Designing a nanobody against a DUSAM domain-containing protein

The target was a DUSAM domain-containing protein from Myxococcaceae.

Target sequence: MPDQRDWDAVSDLDRDLRNGTALEITEELRDLLRRTAVDVAIPAAEAERALQREADAATLTTEVARRIREGSRRLSRALTESTRRQEAGDMNGARQALRDAQAVEVVPLYVDIAQIQLESLDGD

Starting nanobody, numbered sequentially rather than by an antibody scheme: QVQLQESGGGLVQAGGSLRLSCAASEHIRSARVDGWFRQAPGKEREFVAAIITIFGLTYYADSVKGRFTISRDNAKRTQYLQMSSLKPEDTAVYYCAASSSVKKFRLAEAYEYWGQGTQVTVSS

The predicted pose of the binder on its target:
């Protein structure tokens, strides 16, 4: 299961890379990237290949962070829009906002949260 | 060893309010859901409320919707259950719990960490 501390760490590393700080390749970093790549649906074999070279590990870090950030923003917007439609009495539209976000999402945690919220709307 | 500790239980008259707290002794790796369950004498433990820690999404049993509010203070590693408009049927031992999975969070079996319970008694 995704660990919030892991996701914070990868996002911090990506910010450091964008600010010109080189990655320090340690066993701890390799383990972090192995876990977080799987968290965001990057195949384990692809992650292992990326860990063989520092430049590829930096690219992997950036892609993991991108999936976390973009997925979070996408789901946050969908949740906000879903709530707005519920308050307006448009329950079908509220569900559709969540389905639209879920349909393009690759990160399993975000897919699962969207599904949980969809099921909650049905149980009301 | 992670420990969850409830506080705030007690005796209250019907229509009254109580606020339960649940503090974790340390950070729980991979925790994504905080929950509350309750068990009345002679009954099965039942779901009361949950909060998905990312996005702050909340879910409630039908019997408590509109009366109970779950919340979380990440800095204090503490979750809260605000109970209002209490009824005699709310009398139970209340347990806090934490899970690493967002799936099946309404089921007690999904939770890995549990408090020891705090008694709430609502007199008529």
């Amino acid at each position: 299961m995704p660990d919030q501390r892991d996701w914070d760490a990868v996002s911090d590393l990506d910010r450091d890379l964008r600010n010109g700080t080189a990655l320090e390749i340690t066993e701890e970093l390799r383990d972090l990237l192995r876990r977080t790549a799987v968290d965001v649906a990057i195949p384990a074999a692809e992650a292992e290949r990326a860990l063989q070279r520092e430049a590829d590990a930096a690219t992997l870090t950036t892609e993991v962070a991108r999936r976390i950030r973009e997925g979070s923003r996408r789901l946050s917007r969908a949740l906000t829009e879903s709530t707005r439609r519920q308050e307006a009495g448009d329950m079908n539209g509220a569900r559709q906002a969540l389905r639209d976000a879920q349909a393009v999402e690759v990160v399993p945690l975000y897919v699962d949260i969207a599904q949980i919220q969809l099921e909650s709307l049905d149980g009301d | 060893q992670v420990q969850l500790q409830e506080s705030g239980g007690g005796l209250v008259q019907a229509g009254g309010s109580l606020r339960l707290s649940c503090a974790a002794s340390e950070h729980i790796r991979s925790a994504r859901v905080d929950g509350w369950f309750r068990q009345a004498p002679g009954k099965e433990r039942e779901f009361v409320a949950a909060i998905i820690t990312i996005f702050g999404l909340t879910y409630y049993a039908d019997s408590v919707k509109g009366r109970f509010t779950i919340s979380r203070d990440n800095a204090k590693r503490t979750q809260y259950l605000q109970m209002s408009s209490l009824k005699p049927e709310d009398t139970a031992v209340y347990y806090c719990a934490a899970s690493s999975s967002v799936k099946k969070f309404r089921l007690a079996e999904a939770y890995e960490y549990w408090g020891q319970g705090t008694q709430v008694t609502v007199s008529s």

All structures and binding effects described here were computed; none was measured.

1. Together, R29S, F55Q and V102T were predicted to weaken affinity greatly. In the starting binder, R29 in CDR1 formed salt bridges with target D3 and D6, and V102 in CDR3 rested against target L109 and I116. The ring of F55, in CDR2, lay among the target's helical residues S72, L75, S76, L79, Y110 and I113. The variant could not be placed reliably on the target. Making two hydrophobic contacts polar was a plausible cause, but no substitution could be blamed individually. The starting design was kept.

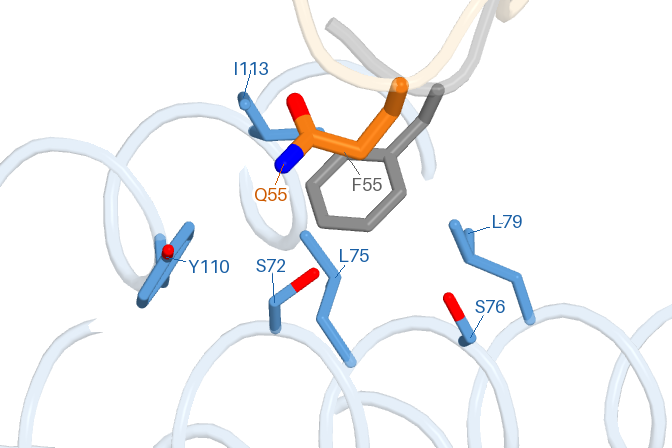
Binder F55Q with target S72, L75, S76, L79, Y110 and I113, showing the old side chain in gray, the new one in orange and the target residues in blue. Here and below, any dashes link polar atoms that lie close in one sampled model; a bond that most other predictions lack is treated as absent in the text.

2. Predicted binding after F55L, Y59V and S101T was far worse than that of the best design so far. The binder sat differently, with L55 against target W7, L109 and Y110. Binder Y59 had contacted target I116 and S120 and hydrogen-bonded to Q117, whereas V59 met target L79. In CDR3, S101 had grazed target M1, and T101 found no lasting partner. The smaller replacements for the aromatic rings may have been unable to support the original arrangement. All three substitutions were dropped.

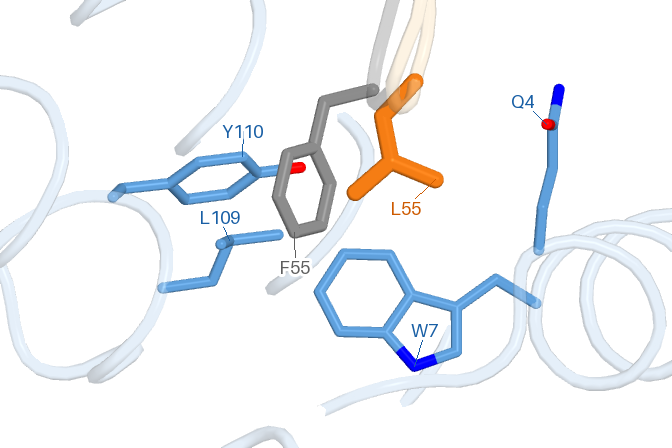
Binder F55L with target Q4, W7, L109 and Y110, the old binder superimposed on the new pose.

3. Y59A seemed to leave predicted affinity about intact. The tyrosine's contacts with target I116, Q117 and S120 disappeared, and the binder adopted another pose in which A59 touched target L79. The rearrangement may have compensated for the missing ring, so this result did not show that tyrosine was idle in the original pose. The substitution was not adopted.

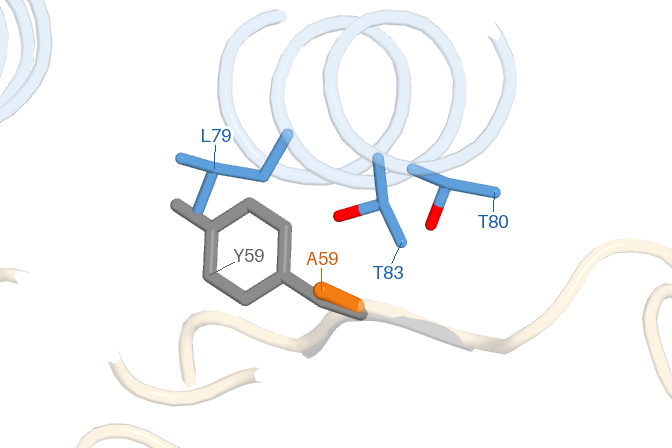
Binder Y59A with target L79, T80 and T83, the old binder superimposed on the new pose.

4. After L57S, the binder was expected to lose affinity relative to the best design so far. L57 in CDR2 had leaned on target L79, while serine only brushed target I113. Binder I52 also lost target I116, and binder Y59 lost target Q117 and S120. New contacts from binder H27, R32 and I54 to the target's N-terminus did not make up the difference. Leucine probably helped seat the whole loop, and it was retained.

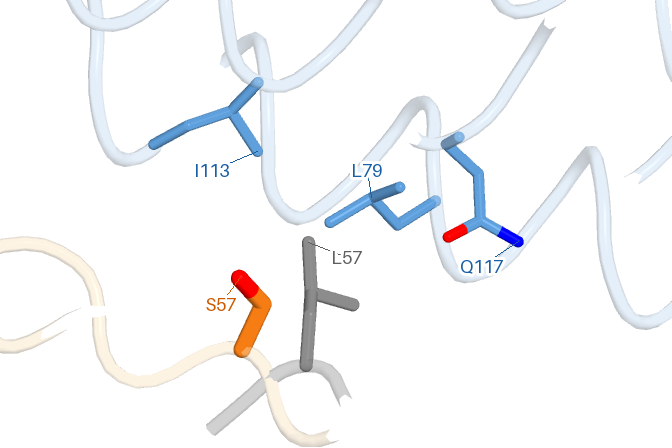
Binder L57S with target L79, I113 and Q117.

5. The I52G change seemed to hurt predicted binding badly. I52 in CDR2 had pressed against target I116, and glycine made no persistent contact. Contacts appeared between binder R29, L57 and K103 and target R5, Q117 and D112, respectively, without rescuing the variant. Removing the branched side chain probably left a hydrophobic gap and may also have loosened the loop. Isoleucine stayed.

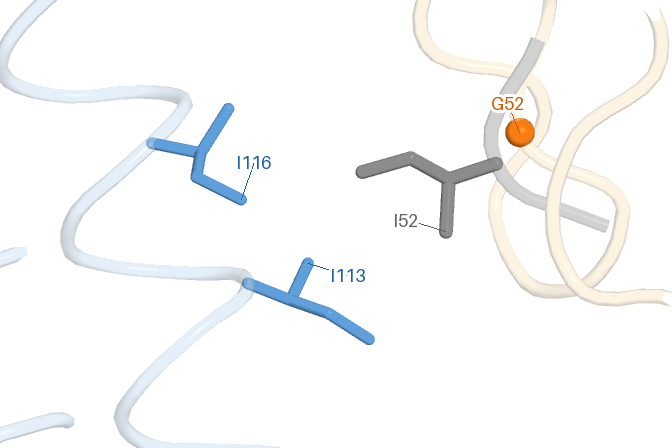
Binder I52G with target I113 and I116.

6. In the variant carrying S30T, Y59N and S101R, the modelled interaction was greatly weakened. Binder position 30 remained marginal, skimming target D3 and R5 instead of M1, P2 and D3. Binder R101 lay more firmly against target M1 than serine had, and binder L57 reached target Q117. N59, however, kept none of the tyrosine's contacts with target I116, Q117 and S120. That was the most visible loss, although its effect was not isolated. The variant was discarded.

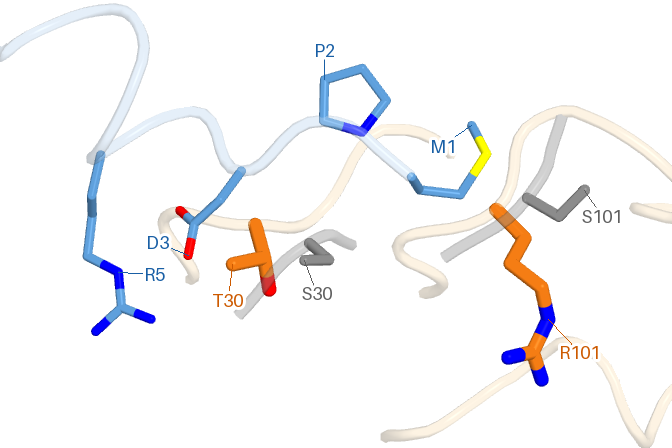
Binder S30T and S101R with target M1, P2, D3 and R5.

7. S30D was predicted to leave affinity about as it was. Serine had made only glancing contact with target M1, P2 and D3. Aspartate settled against target Q4 but also brought its negative charge near target D8. Better packing and charge repulsion may have cancelled out, and the starting design remained the best so far.

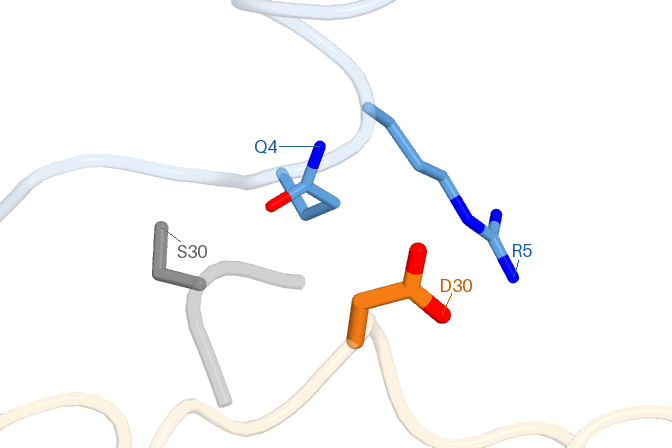
Binder S30D with target Q4 and R5, the old binder superimposed on the new pose.

8. Computed binding after F55H was worse than that of the best design so far. Histidine stayed against target S72, L75 and Y110 and added a hydrogen bond to S72, but lost S76, L79 and I113. Binder I52 and V102 also lost their contacts with target I116 and L109, respectively. A hydrogen bond from a smaller, more polar ring apparently could not replace the broad hydrophobic coverage of phenylalanine, which was kept.

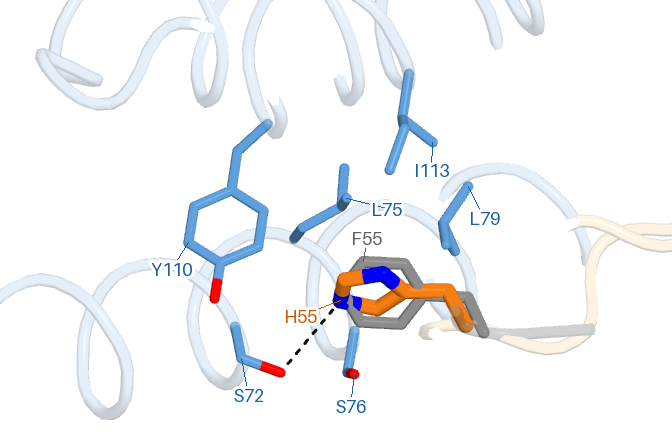
Binder F55H with target S72, L75, S76, L79, Y110 and I113.

9. L57S, Y59T and F105Y together seemed to diminish predicted affinity sharply. Binder L57 had covered target L79, while binder Y59 and the CDR3 residue F105 both met target I116. No dependable binding geometry emerged, so the new side chains' contacts were unknown. L57S had been unfavorable alone, and the larger loss here suggested an added cost from one or both of the other substitutions. None was carried forward.

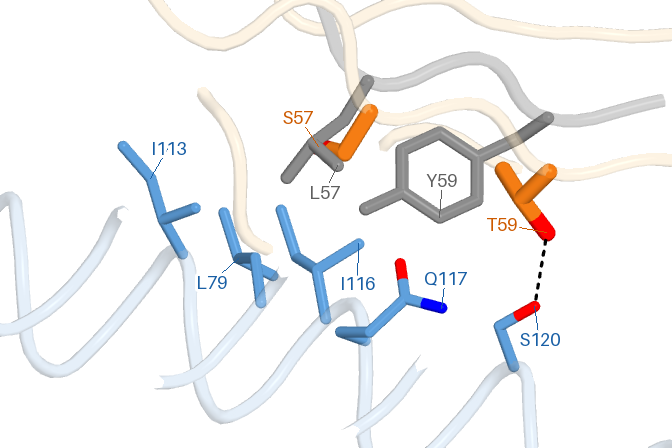
Binder Y59T and L57S with target L79, I113, I116, Q117 and S120.

10. After I52Y, F55D and S101W, the binder showed a large predicted loss in affinity. Its position on the target was uncertain, leaving only the old contacts as a guide. Aspartate would have put a charge among target L75, L79 and I113, while tyrosine and tryptophan would have added bulk near target I116 and M1, respectively. Burying a charge or crowding the interface could each have contributed. The starting design was again retained.

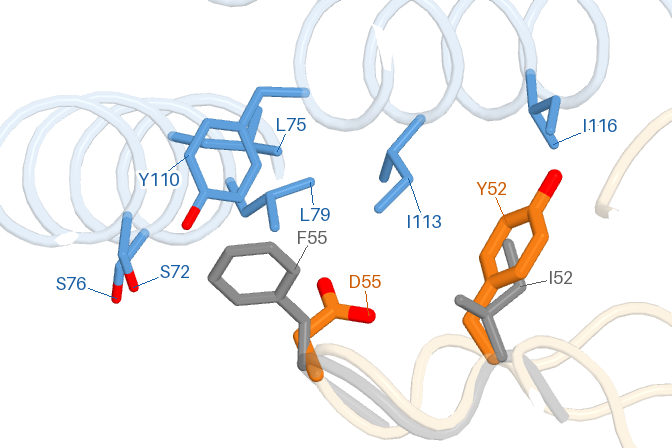
Binder F55D and I52Y with target S72, L75, S76, L79, Y110, I113 and I116, the variant superimposed on the earlier design's pose.

11. The F55N change was predicted to hurt binding severely. Phenylalanine had spanned the target surface from S72 and L79 to Y110 and I113; with asparagine, the binder had no well-defined placement. This single substitution showed how much the modelled interface depended on position 55. Together with the milder loss for histidine, it suggested that the site favored a large, nonpolar ring. F55 stayed.

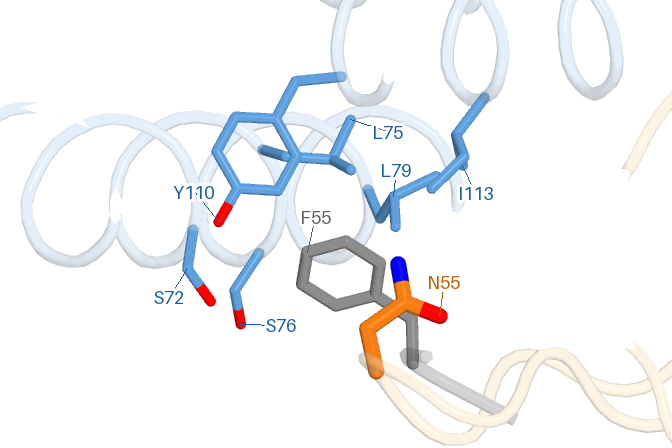
Binder F55N with target S72, L75, S76, L79, Y110 and I113.

12. In the Y59F variant, the predicted interaction was weakened. The ring still lay on target I116, but without the hydroxyl it lost the hydrogen bond to target Q117 and the contact with S120. The hydroxyl therefore appeared useful in this pose. Alanine may have escaped a similar penalty because that variant bound in a different arrangement. Y59 was kept.

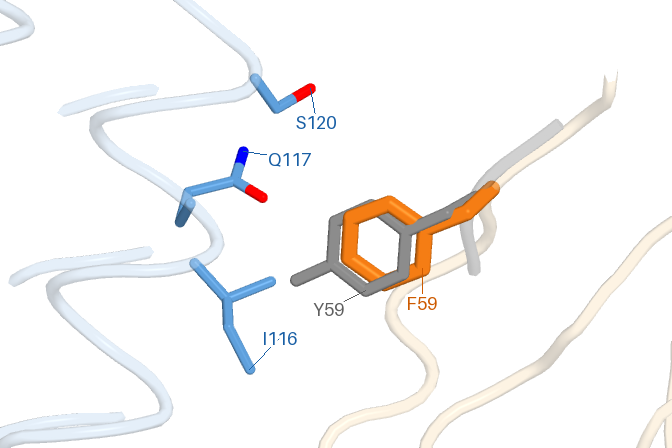
Binder Y59F with target I116, Q117 and S120.

13. R29S was predicted to improve affinity. Arginine had formed salt bridges with target D3 and D6 but also sat near the positive charge of target R35. Serine merely grazed target R5. Relief of repulsion, or the lower cost of immobilizing a short side chain, may have outweighed the salt bridges in this setting, though the contacts alone did not settle the reason. This variant became the best design so far.

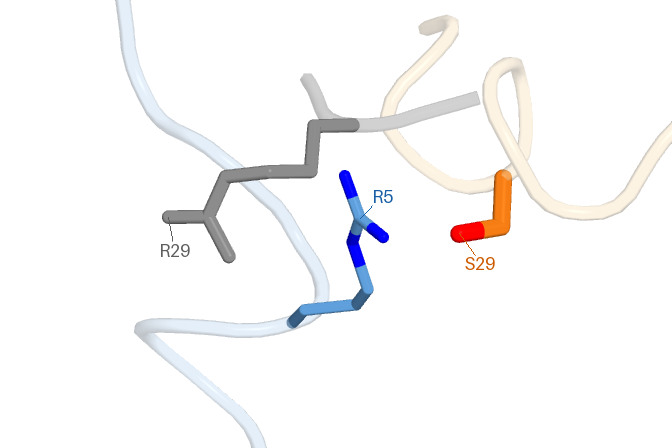
Binder R29S with target R5, the old binder superimposed on the new pose.

14. Modelled binding after I28L, S29R and R32L was better than that of the best design so far. Binder position 28 had no stable target contact before or after, and the restored R29 lay against target R5. Binder R32 had hydrogen-bonded to target Q4 and the backbone of P2 and contacted L109, whereas L32 only brushed P2 and L109. Binder I54 gained a contact with target I113. These changes did not clearly explain the gain, and no single substitution could be credited. All three were carried forward, undoing R29S.

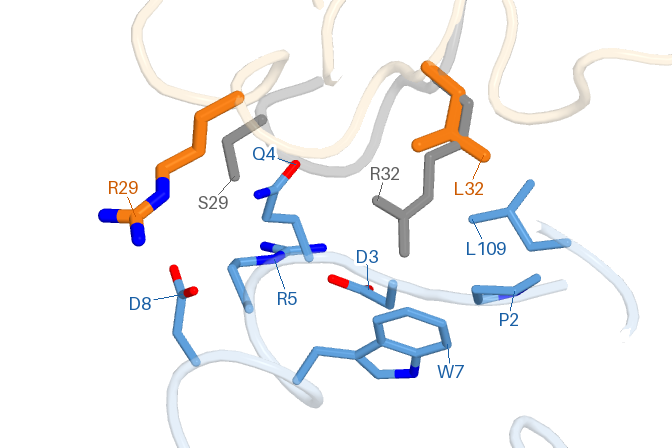
Binder R32L and S29R with target P2, D3, Q4, R5, W7, D8 and L109.

15. S30G seemed to enhance predicted affinity. Serine had lightly touched target D3, Q4 and R5, whereas glycine hydrogen-bonded to D3 through its backbone. Binder H27 gained a hydrogen bond to target D3 and a contact with R5, and binder R29 closed against D3, although binder I54 lost target I113. Glycine's backbone freedom probably let CDR1 fit the target's N-terminal segment more closely. The substitution was adopted.

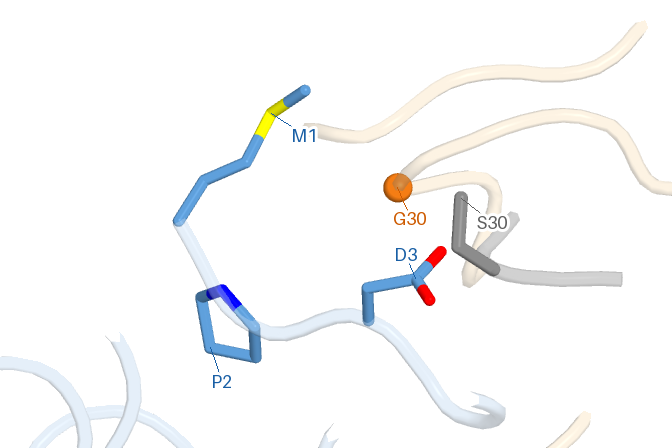
Binder S30G with target M1, P2 and D3, the old binder superimposed on the new pose.

16. After R29S, Y59M and F105V, the binder was expected to show a large loss in affinity relative to the best design so far. S29 hydrogen-bonded to target D3 in place of the arginine's salt bridges with D3 and D6. Neither M59 nor V105 held steady contact, whereas both aromatic rings had covered target I116. Binder G30 also lost its hydrogen bond to target D3, and binder L57 left target L79. Since R29S alone had helped earlier, the missing rings were the likelier cause, though CDR1 had changed in the meantime. The variant was dropped.

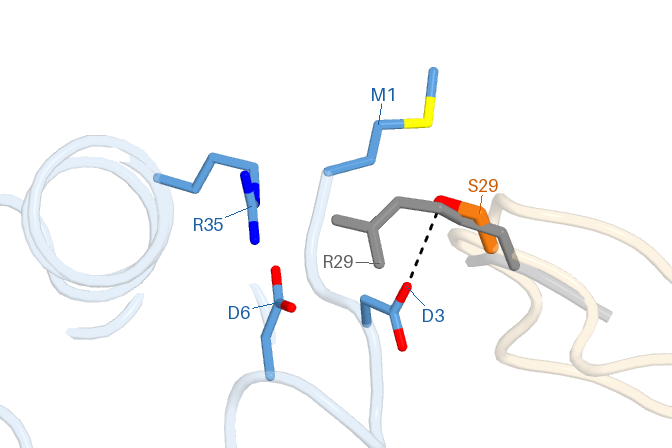
Binder R29S with target M1, D3, D6 and R35.

The best design overall was variant 15. It differed from the start by I28L, S30G and R32L, had a confidently modelled interface, and was predicted to bind far better.

Final sequence: QVQLQESGGGLVQAGGSLRLSCAASEHLRGALVDGWFRQAPGKEREFVAAIITIFGLTYYADSVKGRFTISRDNAKRTQYLQMSSLKPEDTAVYYCAASSSVKKFRLAEAYEYWGQGTQVTVSS

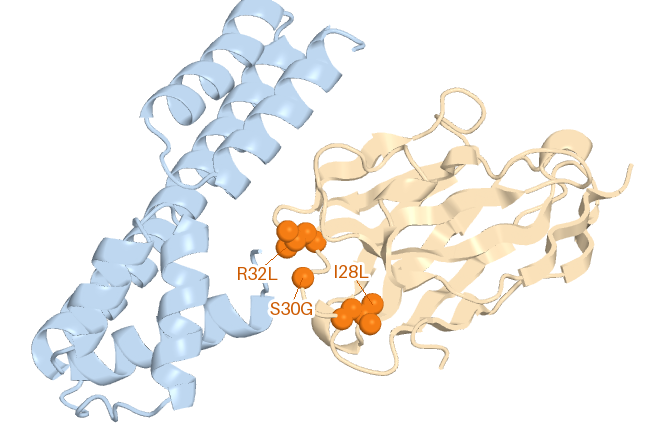
The whole final complex, with the target in pale blue, the binder in pale orange and the side chains that differ from the start as orange spheres.

For this target, the predictions favored a hydrophobic binder face against the helices. Binder F55 supplied a large nonpolar ring for target L75, L79, Y110 and I113, supported by aliphatic side chains at I52 and L57. Tyrosine suited binder position 59, covering target I116 while hydrogen-bonding to Q117, although alanine was tolerated in another pose. Binder V102 and F105 also covered target I116, but neither was tested alone. Binder K103, never varied, formed a salt bridge with target D112 in the final model.

The predicted gains all came from CDR1, facing the target's N-terminus. There the predictions favored glycine at binder position 30, which joined H27 in hydrogen-bonding to target D3, and the combination of L28, R29 and L32, with no consistent need for a charge at position 29. They disfavored polar replacements at binder positions 55 and 57, removal of the side chain at 52, and loss of just the hydroxyl at 59.